The surface this binder covers is a mostly greasy patch, built from helices and the loops beside them and edged with lysines. It belongs to a DUF1320 domain-containing protein from Campylobacter, and the binder is an 88-residue minibinder made of three helices. Every structure and every binding outcome described here came from calculation; nothing was tested at the bench.

Target sequence: MIDNDELLKELSKKELEELSDLNGNFKINQDVINDAIKDATSFIASFIVIPKNPTPLLKQICTLLTIIELKRKQNYPKENYKDELEKCESLLIKMANGKIPIELKNESKLIVKQRAFKHNDYIMKDWSSVNG
Starting binder sequence: MSLIEEVKRHIRLFRELQEEVEEAGDEELVRNAQLFLSSLTKMFREYKRRGDKDGEDSEEELRDIPDDFEFIFDALASEFESRRKKRS

Backbone model:
Amino acid sequence: MIDNDELLKELSKKELEELSDLNGNFKINQDVINDAIKDATSFIASFIVIPKNPTPLLKQICTLLTIIELKRKQNYPKENYKDELEKCESLLIKMANGKIPIELKNESKLIVKQRAFKHNDYIMKDWSSVNG
Amino acid sequence: MSLIEEVKRHIRLFRELQEEVEEAGDEELVRNAQLFLSSLTKMFREYKRRGDKDGEDSEEELRDIPDDFEFIFDALASEFESRRKKRS
Repeated sequence: MIDNDELLKELSKKELEELSDLNGNFKINQDVINDAIKDATSFIASFIVIPKNPTPLLKQICTLLTIIELKRKQNYPKENYKDELEKCESLLIKMANGKIPIELKNESKLIVKQRAFKHNDYIMKDWSSVNG
Repeated sequence: MSLIEEVKRHIRLFRELQEEVEEAGDEELVRNAQLFLSSLTKMFREYKRRGDKDGEDSEEELRDIPDDFEFIFDALASEFESRRKKRS
């Protein structure tokens, strides 16, 4: 789903090295990184069917879960990553429940819905009408 | 301050990102932004409508919405930055 380029959006190269270096070799351990990516991907798969072409949202979730797995392997305190893990889980649950889209499909239908939404004005205007 | 004002701010930021991505010609990323914005606003309307009920569970779900906006915005913005740098 992701590779080192996605991880480096969140981490410096030094941080990626430090998180993956379980054996004190003072360099990036790609096997540890690949295992963490595999574990993060498996975790995501427990909520949703992983699409062939992941969205930027799903890639970001996988990236953060990979970093969390690396931190777990390094015995970081749970407080360091628990809020981020809970946020990722919350979004995955919303995807599983159909509230947040998993993949880009039915573009024609989605475009029509969004245009109708925009023509119904700003979201706040709709709330005022409903609140009546 | 207010939840409604916070959501309005996120919607404005989301639309500004959509405009920048559209000017750059990244049609796929524009469609992603449109899709997520529509889903987030639909979810917020539904939770706000339920907020007439006496219950802190509904209020907690509503307070998640700005964080959802921010998370998804950051994911899209990061992807846009990455695509621009590879082609600049």

In the starting model, the binder's second and third helices made most of the contacts. On helix 2, Leu35 and Phe36 lay against target residues that included Leu57, Ile100, Pro101 and Leu104. On helix 3, Phe71 sat among Leu57, Gln60, Ile61, Leu64 and Leu91, while the acids Asp68 and Glu79 paired with target lysines. Helix 1 reached the target's Met124 and Trp127. Each candidate below was built on the working design, meaning the best one so far.

The first candidate carried p.Phe71Leu, on helix 3. Its predicted binding was far weaker, and the working design stayed as it was. Phe71 had filled a pocket lined by target residues Leu57, Gln60, Ile61, Leu64, Lys87 and Leu91. With leucine there, the model no longer placed the binder with confidence. Leucine is also greasy but smaller and not aromatic, so it probably left that pocket underfilled.

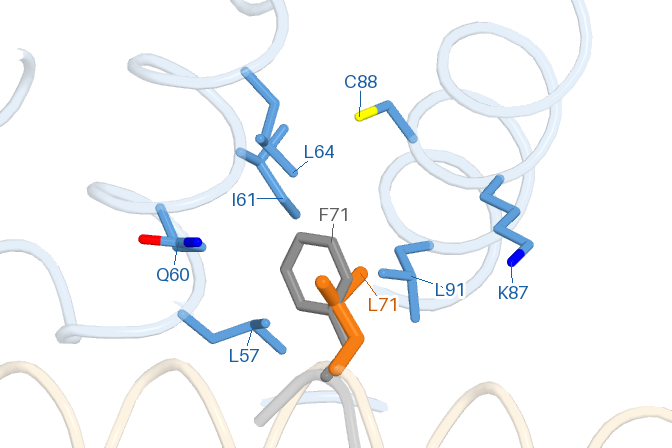
Close-up of p.Phe71Leu near target residues Leu57, Gln60, Ile61, Leu64 and Leu91, with the old side chain in gray, the new one in orange and the target in blue. Throughout, dashed lines are the polar contacts of just the one model drawn; only those that persist from model to model count as bonds in the text.

Next came p.Ile4Arg, near the start of helix 1. It ranked about level with the working design and was not carried forward. Ile4 had rested against the target's Trp127, and Arg4 made no lasting contact. Elsewhere, the binder's Glu79 gained a salt bridge with the target's Lys59. The Trp127 contact at this position seems to have counted for little.

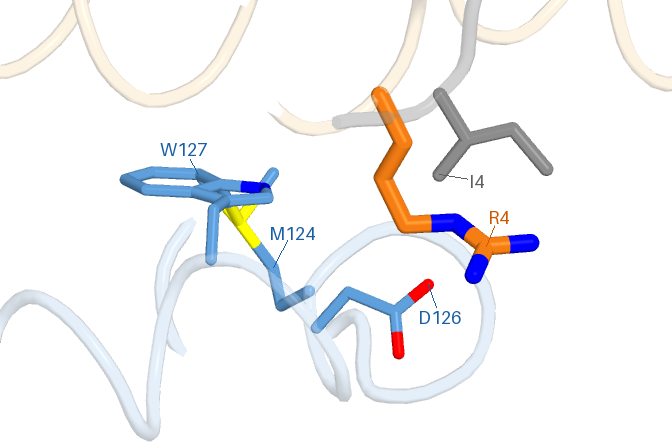
Close-up of p.Ile4Arg, with target residues Met124, Asp126 and Trp127.

In p.Glu79Arg, an acid on helix 3 was replaced by a base. Predicted affinity fell steeply, so Glu79 was kept. The glutamate had formed a salt bridge with the target's Lys9 and touched Pro56, although the like-charged Glu6 was also close. The arginine variant had no reliably modelled pose. Reversing the charge probably set the new side chain against Lys9, and the nearness of Glu6 evidently did not make up for that.

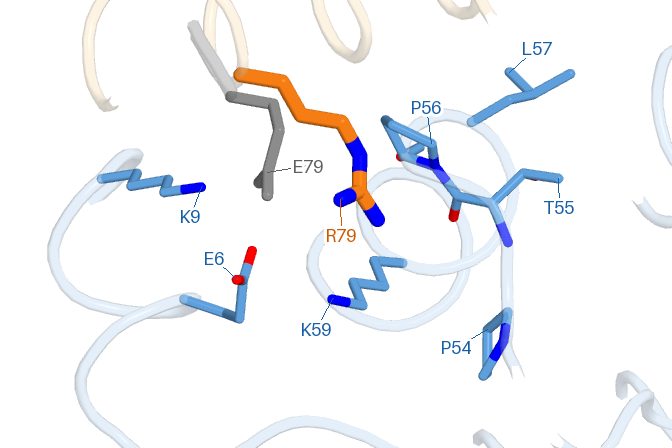
Close-up of p.Glu79Arg, laid onto the earlier design's pose, near target residues Glu6, Lys9, Pro56 and Lys59.

The substitution p.Ala75Ile enlarged a small side chain on helix 3. By the score it was far inferior, and alanine remained. Ala75 had touched only Gln60 of the target; Ile75 reached Pro56 and Leu57 as well. Yet the whole binder moved, and contacts from Ile4 to Trp127, Phe36 to Ile100 and Met43 to Lys94 disappeared, while the binder's Glu61 gained a salt bridge with Lys99. The likeliest reading is that the added bulk did not fit without displacing the binder.

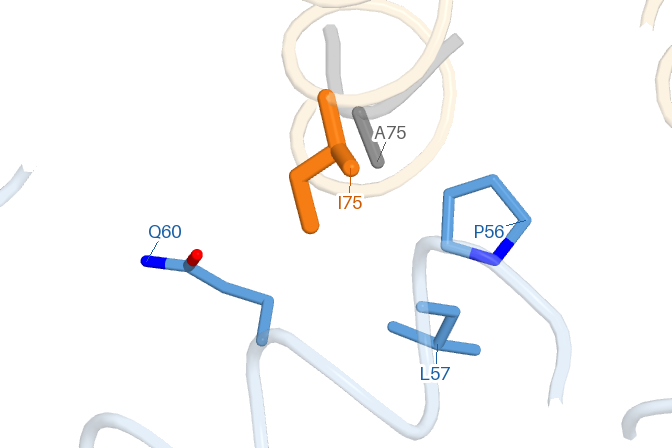
Close-up of p.Ala75Ile, with the old binder laid onto the new pose, near target residues Pro56, Leu57 and Gln60.

One position along helix 3, p.Leu76Pro was tried. It ranked far worse, and leucine stayed. Leu76 had lain against the target's Pro56, a contact between two nonpolar side chains. The proline variant gave no dependable pose. Proline tends to break helices, so the damage may have come from the binder's own fold as much as from the lost contact.

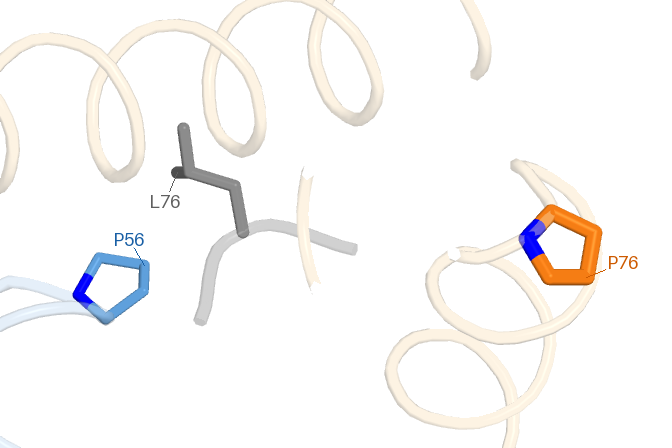
Close-up of p.Leu76Pro, laid onto the earlier design's pose, beside the target's Pro56.

On helix 2, p.Leu35Met exchanged one nonpolar side chain for another. Predicted binding was stronger, and Met35 was carried forward into the working design. Leu35 had touched the target's Pro101 and Leu104; Met35 kept both and added Glu103. Methionine is longer and more flexible, which may have let it cover slightly more of this loop.

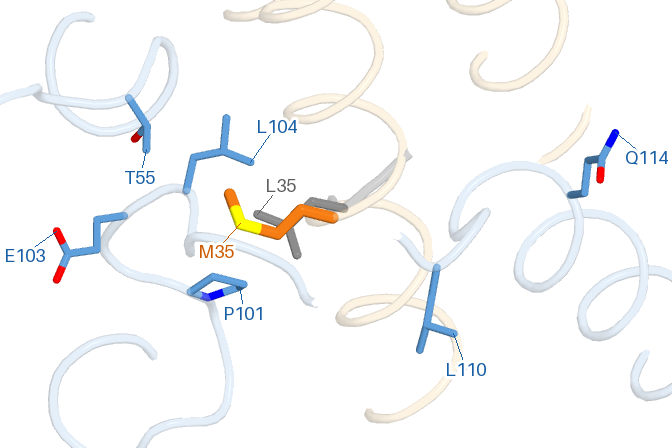
Close-up of p.Leu35Met, with target residues Pro101, Glu103 and Leu104.

Three substitutions then arrived together: p.Thr41Ser and p.Arg45Phe on helix 2, and p.Leu76Trp on helix 3. The combination was predicted to bind far more weakly, and none was kept. Residue 41 had no steady target contact before or after. Arg45 had rested on the target's Trp127, whereas Phe45 lay against Ile123 and Asp126. Trp76 kept only a marginal touch on Pro56, perhaps because it was too bulky for the space leucine had used. The trial cannot say which substitution did the harm.

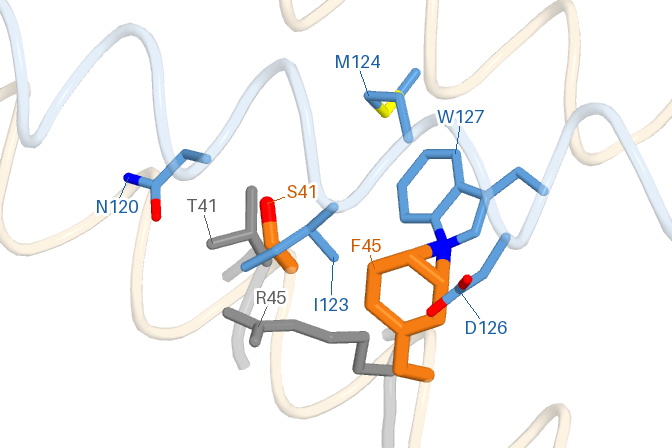
Close-up of p.Arg45Phe and p.Thr41Ser, with target residues Ile123, Asp126 and Trp127.

Another trio joined p.Glu22Asp on helix 1 to p.Phe36Lys and p.Arg45Gln on helix 2. It ranked far worse, leaving the working design unchanged. Glu22 had made no steady contact, but Phe36 had covered the target's Thr55, Leu57, Ile100 and Pro101, and Arg45 had touched Trp127. No trustworthy pose emerged for the variant. A charged lysine is a poor match for the greasy surface under Phe36, a plausible contributor, though the three effects cannot be separated.

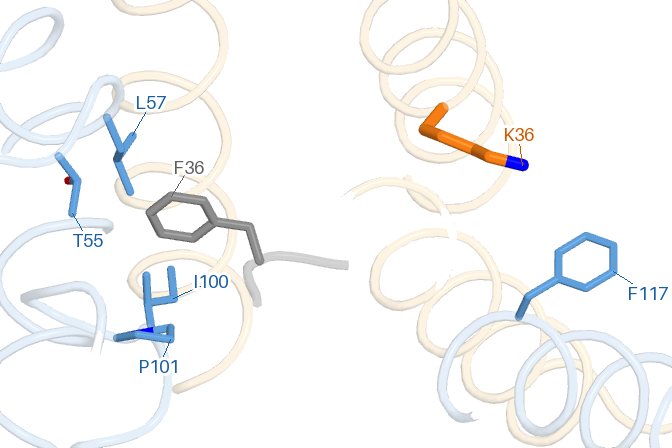
Close-up of p.Phe36Lys, laid onto the earlier design's pose, near target residues Thr55, Leu57, Ile100 and Pro101.

With p.Ile11Leu, helix 1 received a side chain of the same size and polarity but a different shape. Predicted affinity fell, and isoleucine was retained. Ile11 had touched the target's Asn120 and Met124; Leu11 met Trp127 instead. The binder's Met43 also lost Lys94, and Arg50 was no longer close to the like-charged Lys99. The change in branching may have been enough to unsettle the local fit.

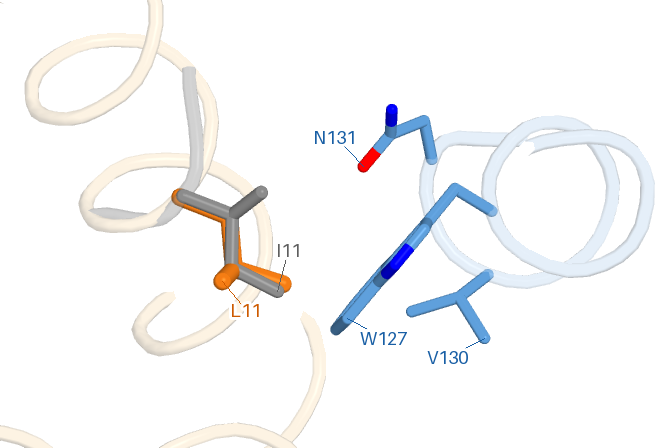
Close-up of p.Ile11Leu, with the old binder laid onto the new pose, near target residues Trp127, Val130 and Asn131.

The substitution p.Arg45Ile tested helix 2's arginine position by itself. It was far inferior by the score, so Arg45 stayed. The arginine's contact with the target's Trp127 vanished, and Ile45 found no steady partner. Several contacts appeared elsewhere: Asn32 with Leu104, a hydrogen bond from Tyr47 to Lys99, and Ala75 with Leu57. They evidently did not compensate. Losing a long, charged side chain beside an aromatic ring is a reasonable explanation.

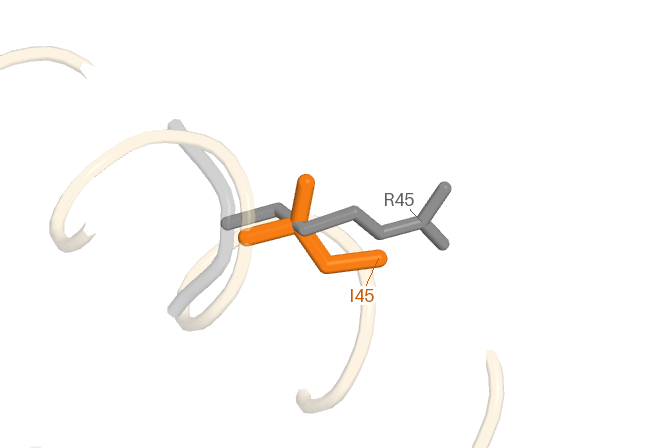
Close-up of p.Arg45Ile, with the old binder laid onto the new pose and no target residue near enough to be drawn.

On helix 1, p.Lys8Glu reversed a charge. This candidate ranked worse, and Lys8 remained. The lysine had lain against the target's Met124, while Glu8 had no steady contact; Met43 also let go of Lys94. Glutamate is shorter as well as oppositely charged, so it may simply have reached less far.

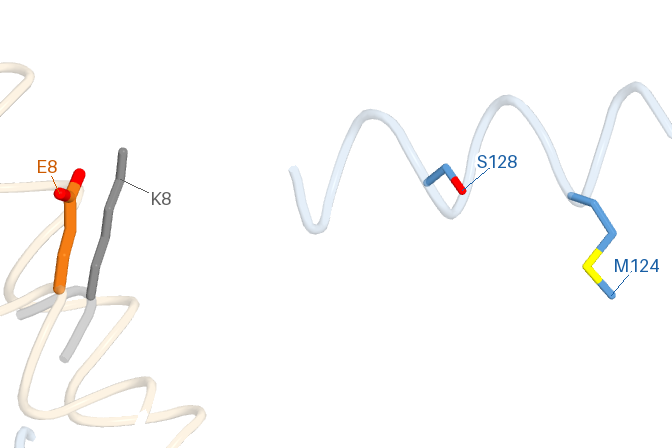
Close-up of p.Lys8Glu, with target residues Met124 and Ser128.

A small trim on helix 2, p.Ser39Ala, followed. Predicted binding was essentially unchanged, and serine was kept for the time being. Both side chains touched the target's Pro101, which suggests that the serine hydroxyl contributed little there.

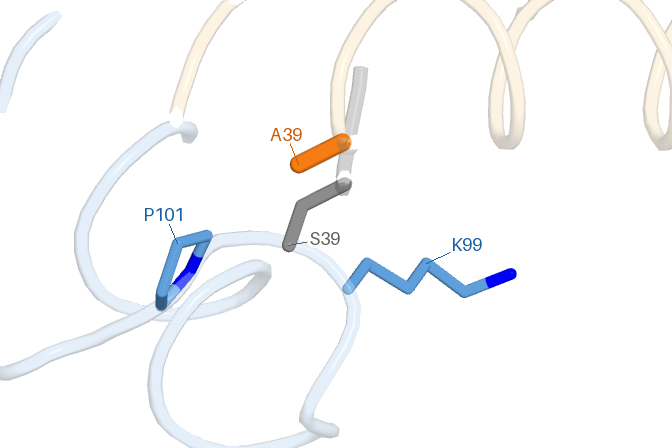
Close-up of p.Ser39Ala, with target residues Lys99 and Pro101.

The next candidate combined p.Gln18Glu on helix 1, p.Thr41Ser on helix 2 and p.Ser82Asp on helix 3. Its predicted affinity was far lower, and all three were dropped. None of these positions had a firm target contact; Ser82 had only grazed Lys9, and Asp82 lost even that. The binder nevertheless shifted, giving up Arg31 to Leu104, Ser39 to Pro101 and Met43 to Lys94. The contacts show what was lost, but not which substitution caused it.

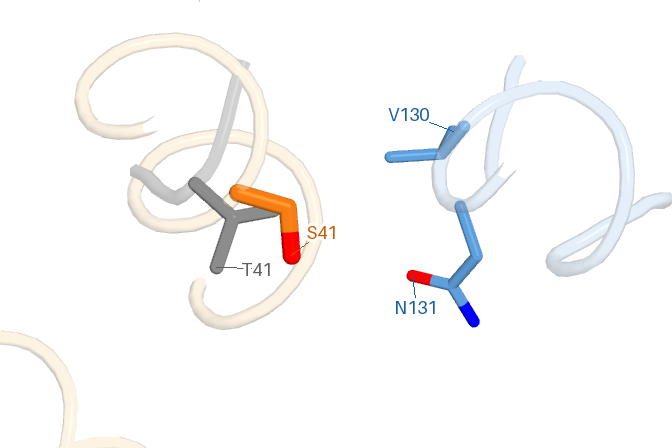
Close-up of p.Thr41Ser, with the old binder laid onto the new pose, near target residues Val130 and Asn131.

Here p.Ala33Val and p.Ser39Ala on helix 2 were joined by p.Glu60Ala on helix 3. The trio ranked better, and all three were carried forward. Ala39 still touched the target's Pro101, as Ser39 had. Residues 33 and 60 had no steady target contact before or after, so the contacts do not explain the gain. Since p.Ser39Ala alone had made no real difference, the benefit may lie in the other two or in the combination.

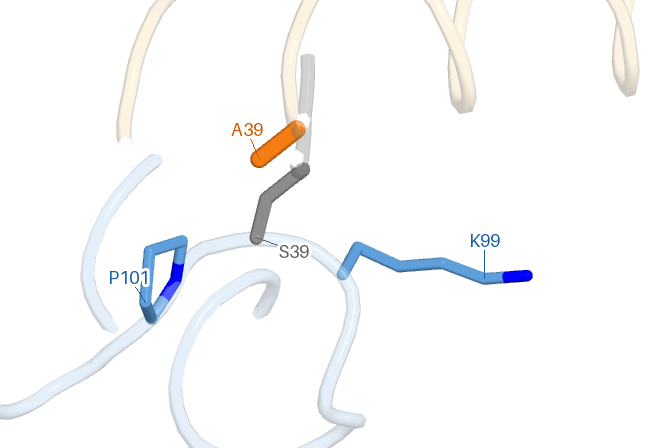
Close-up of p.Ser39Ala, with target residues Lys99 and Pro101.

At helix 2's aromatic position, p.Phe36His was modelled alone. It came out about even with the working design, and phenylalanine stayed. His36 kept the target's Leu57 and Pro101 but lost Thr55 and Ile100. Glu46 gained a salt bridge with Lys99 and Ala75 touched Leu57, while Glu79 lost its bridge to Lys59. These gains and losses may roughly have cancelled.

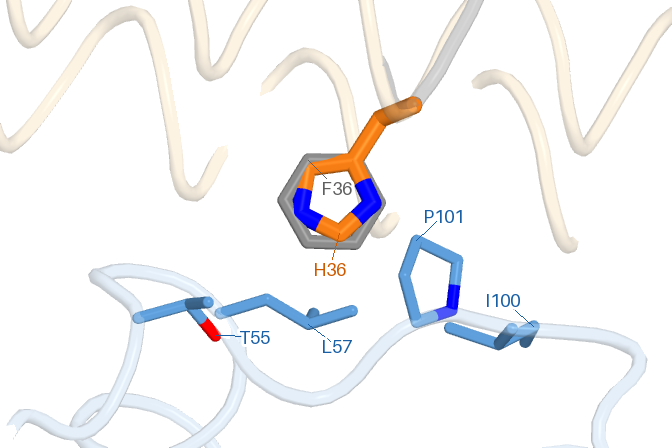
Close-up of p.Phe36His, with the old binder laid onto the new pose, near target residues Thr55, Leu57, Ile100 and Pro101.

Finally, p.Thr41Leu and p.Lys48Val on helix 2 were paired with p.Ile72Trp on helix 3. Predicted binding was far weaker, and the working design stood. Ile72 had rested on the target's Leu57, Lys48 had only brushed Val130, and Thr41 had touched nothing steadily. The model found no reliable placement for the variant. Tryptophan's bulk at position 72 is one possible cause, but the trial does not isolate it.

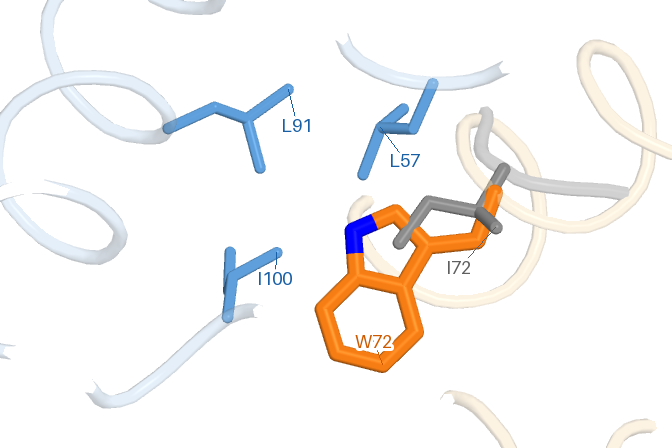
Close-up of p.Ile72Trp, with target residues Leu57, Leu91 and Ile100.

The best design overall therefore carried p.Leu35Met, p.Ala33Val, p.Ser39Ala and p.Glu60Ala. It ranked far better than the start, with a confidently predicted interface.

Final binder sequence: MSLIEEVKRHIRLFRELQEEVEEAGDEELVRNVQMFLSALTKMFREYKRRGDKDGEDSEAELRDIPDDFEFIFDALASEFESRRKKRS

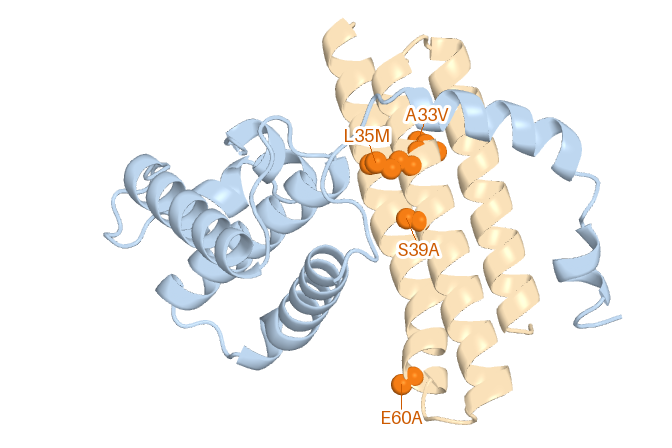
The whole final complex, with the target in pale blue, the binder in pale orange and the side chains that differ from the start as orange spheres.

For this target, the predictions favor a greasy core on helices 2 and 3 with acids around it. Position 71 wants phenylalanine, since even leucine fell far short. Position 35 favors a flexible nonpolar side chain, methionine over leucine, against Pro101 and Leu104. Position 36 accepted phenylalanine or histidine; lysine appeared only in a failed combination, so its harm is suspected, not shown. Position 75 should stay small. Leucine suits position 76, where proline is to be avoided and tryptophan is doubtful; isoleucine at 72 is the safer choice on similarly incomplete evidence.

Charge matters at the rim. Glu79 faces Lys9 and Lys59 and should not become basic. Asp64 and Asp68 pair with target lysines in the final model, though neither was varied. Arg45 is worth keeping: its loss alone was costly, even though the final model shows no firm contact for it. On helix 1, Lys8 and Ile11 were each preferred to the one alternative tried, while position 4 was tolerant. Alanine at 39 is acceptable, and the benefit seen with Val33 and Ala60 is best treated as belonging to the set.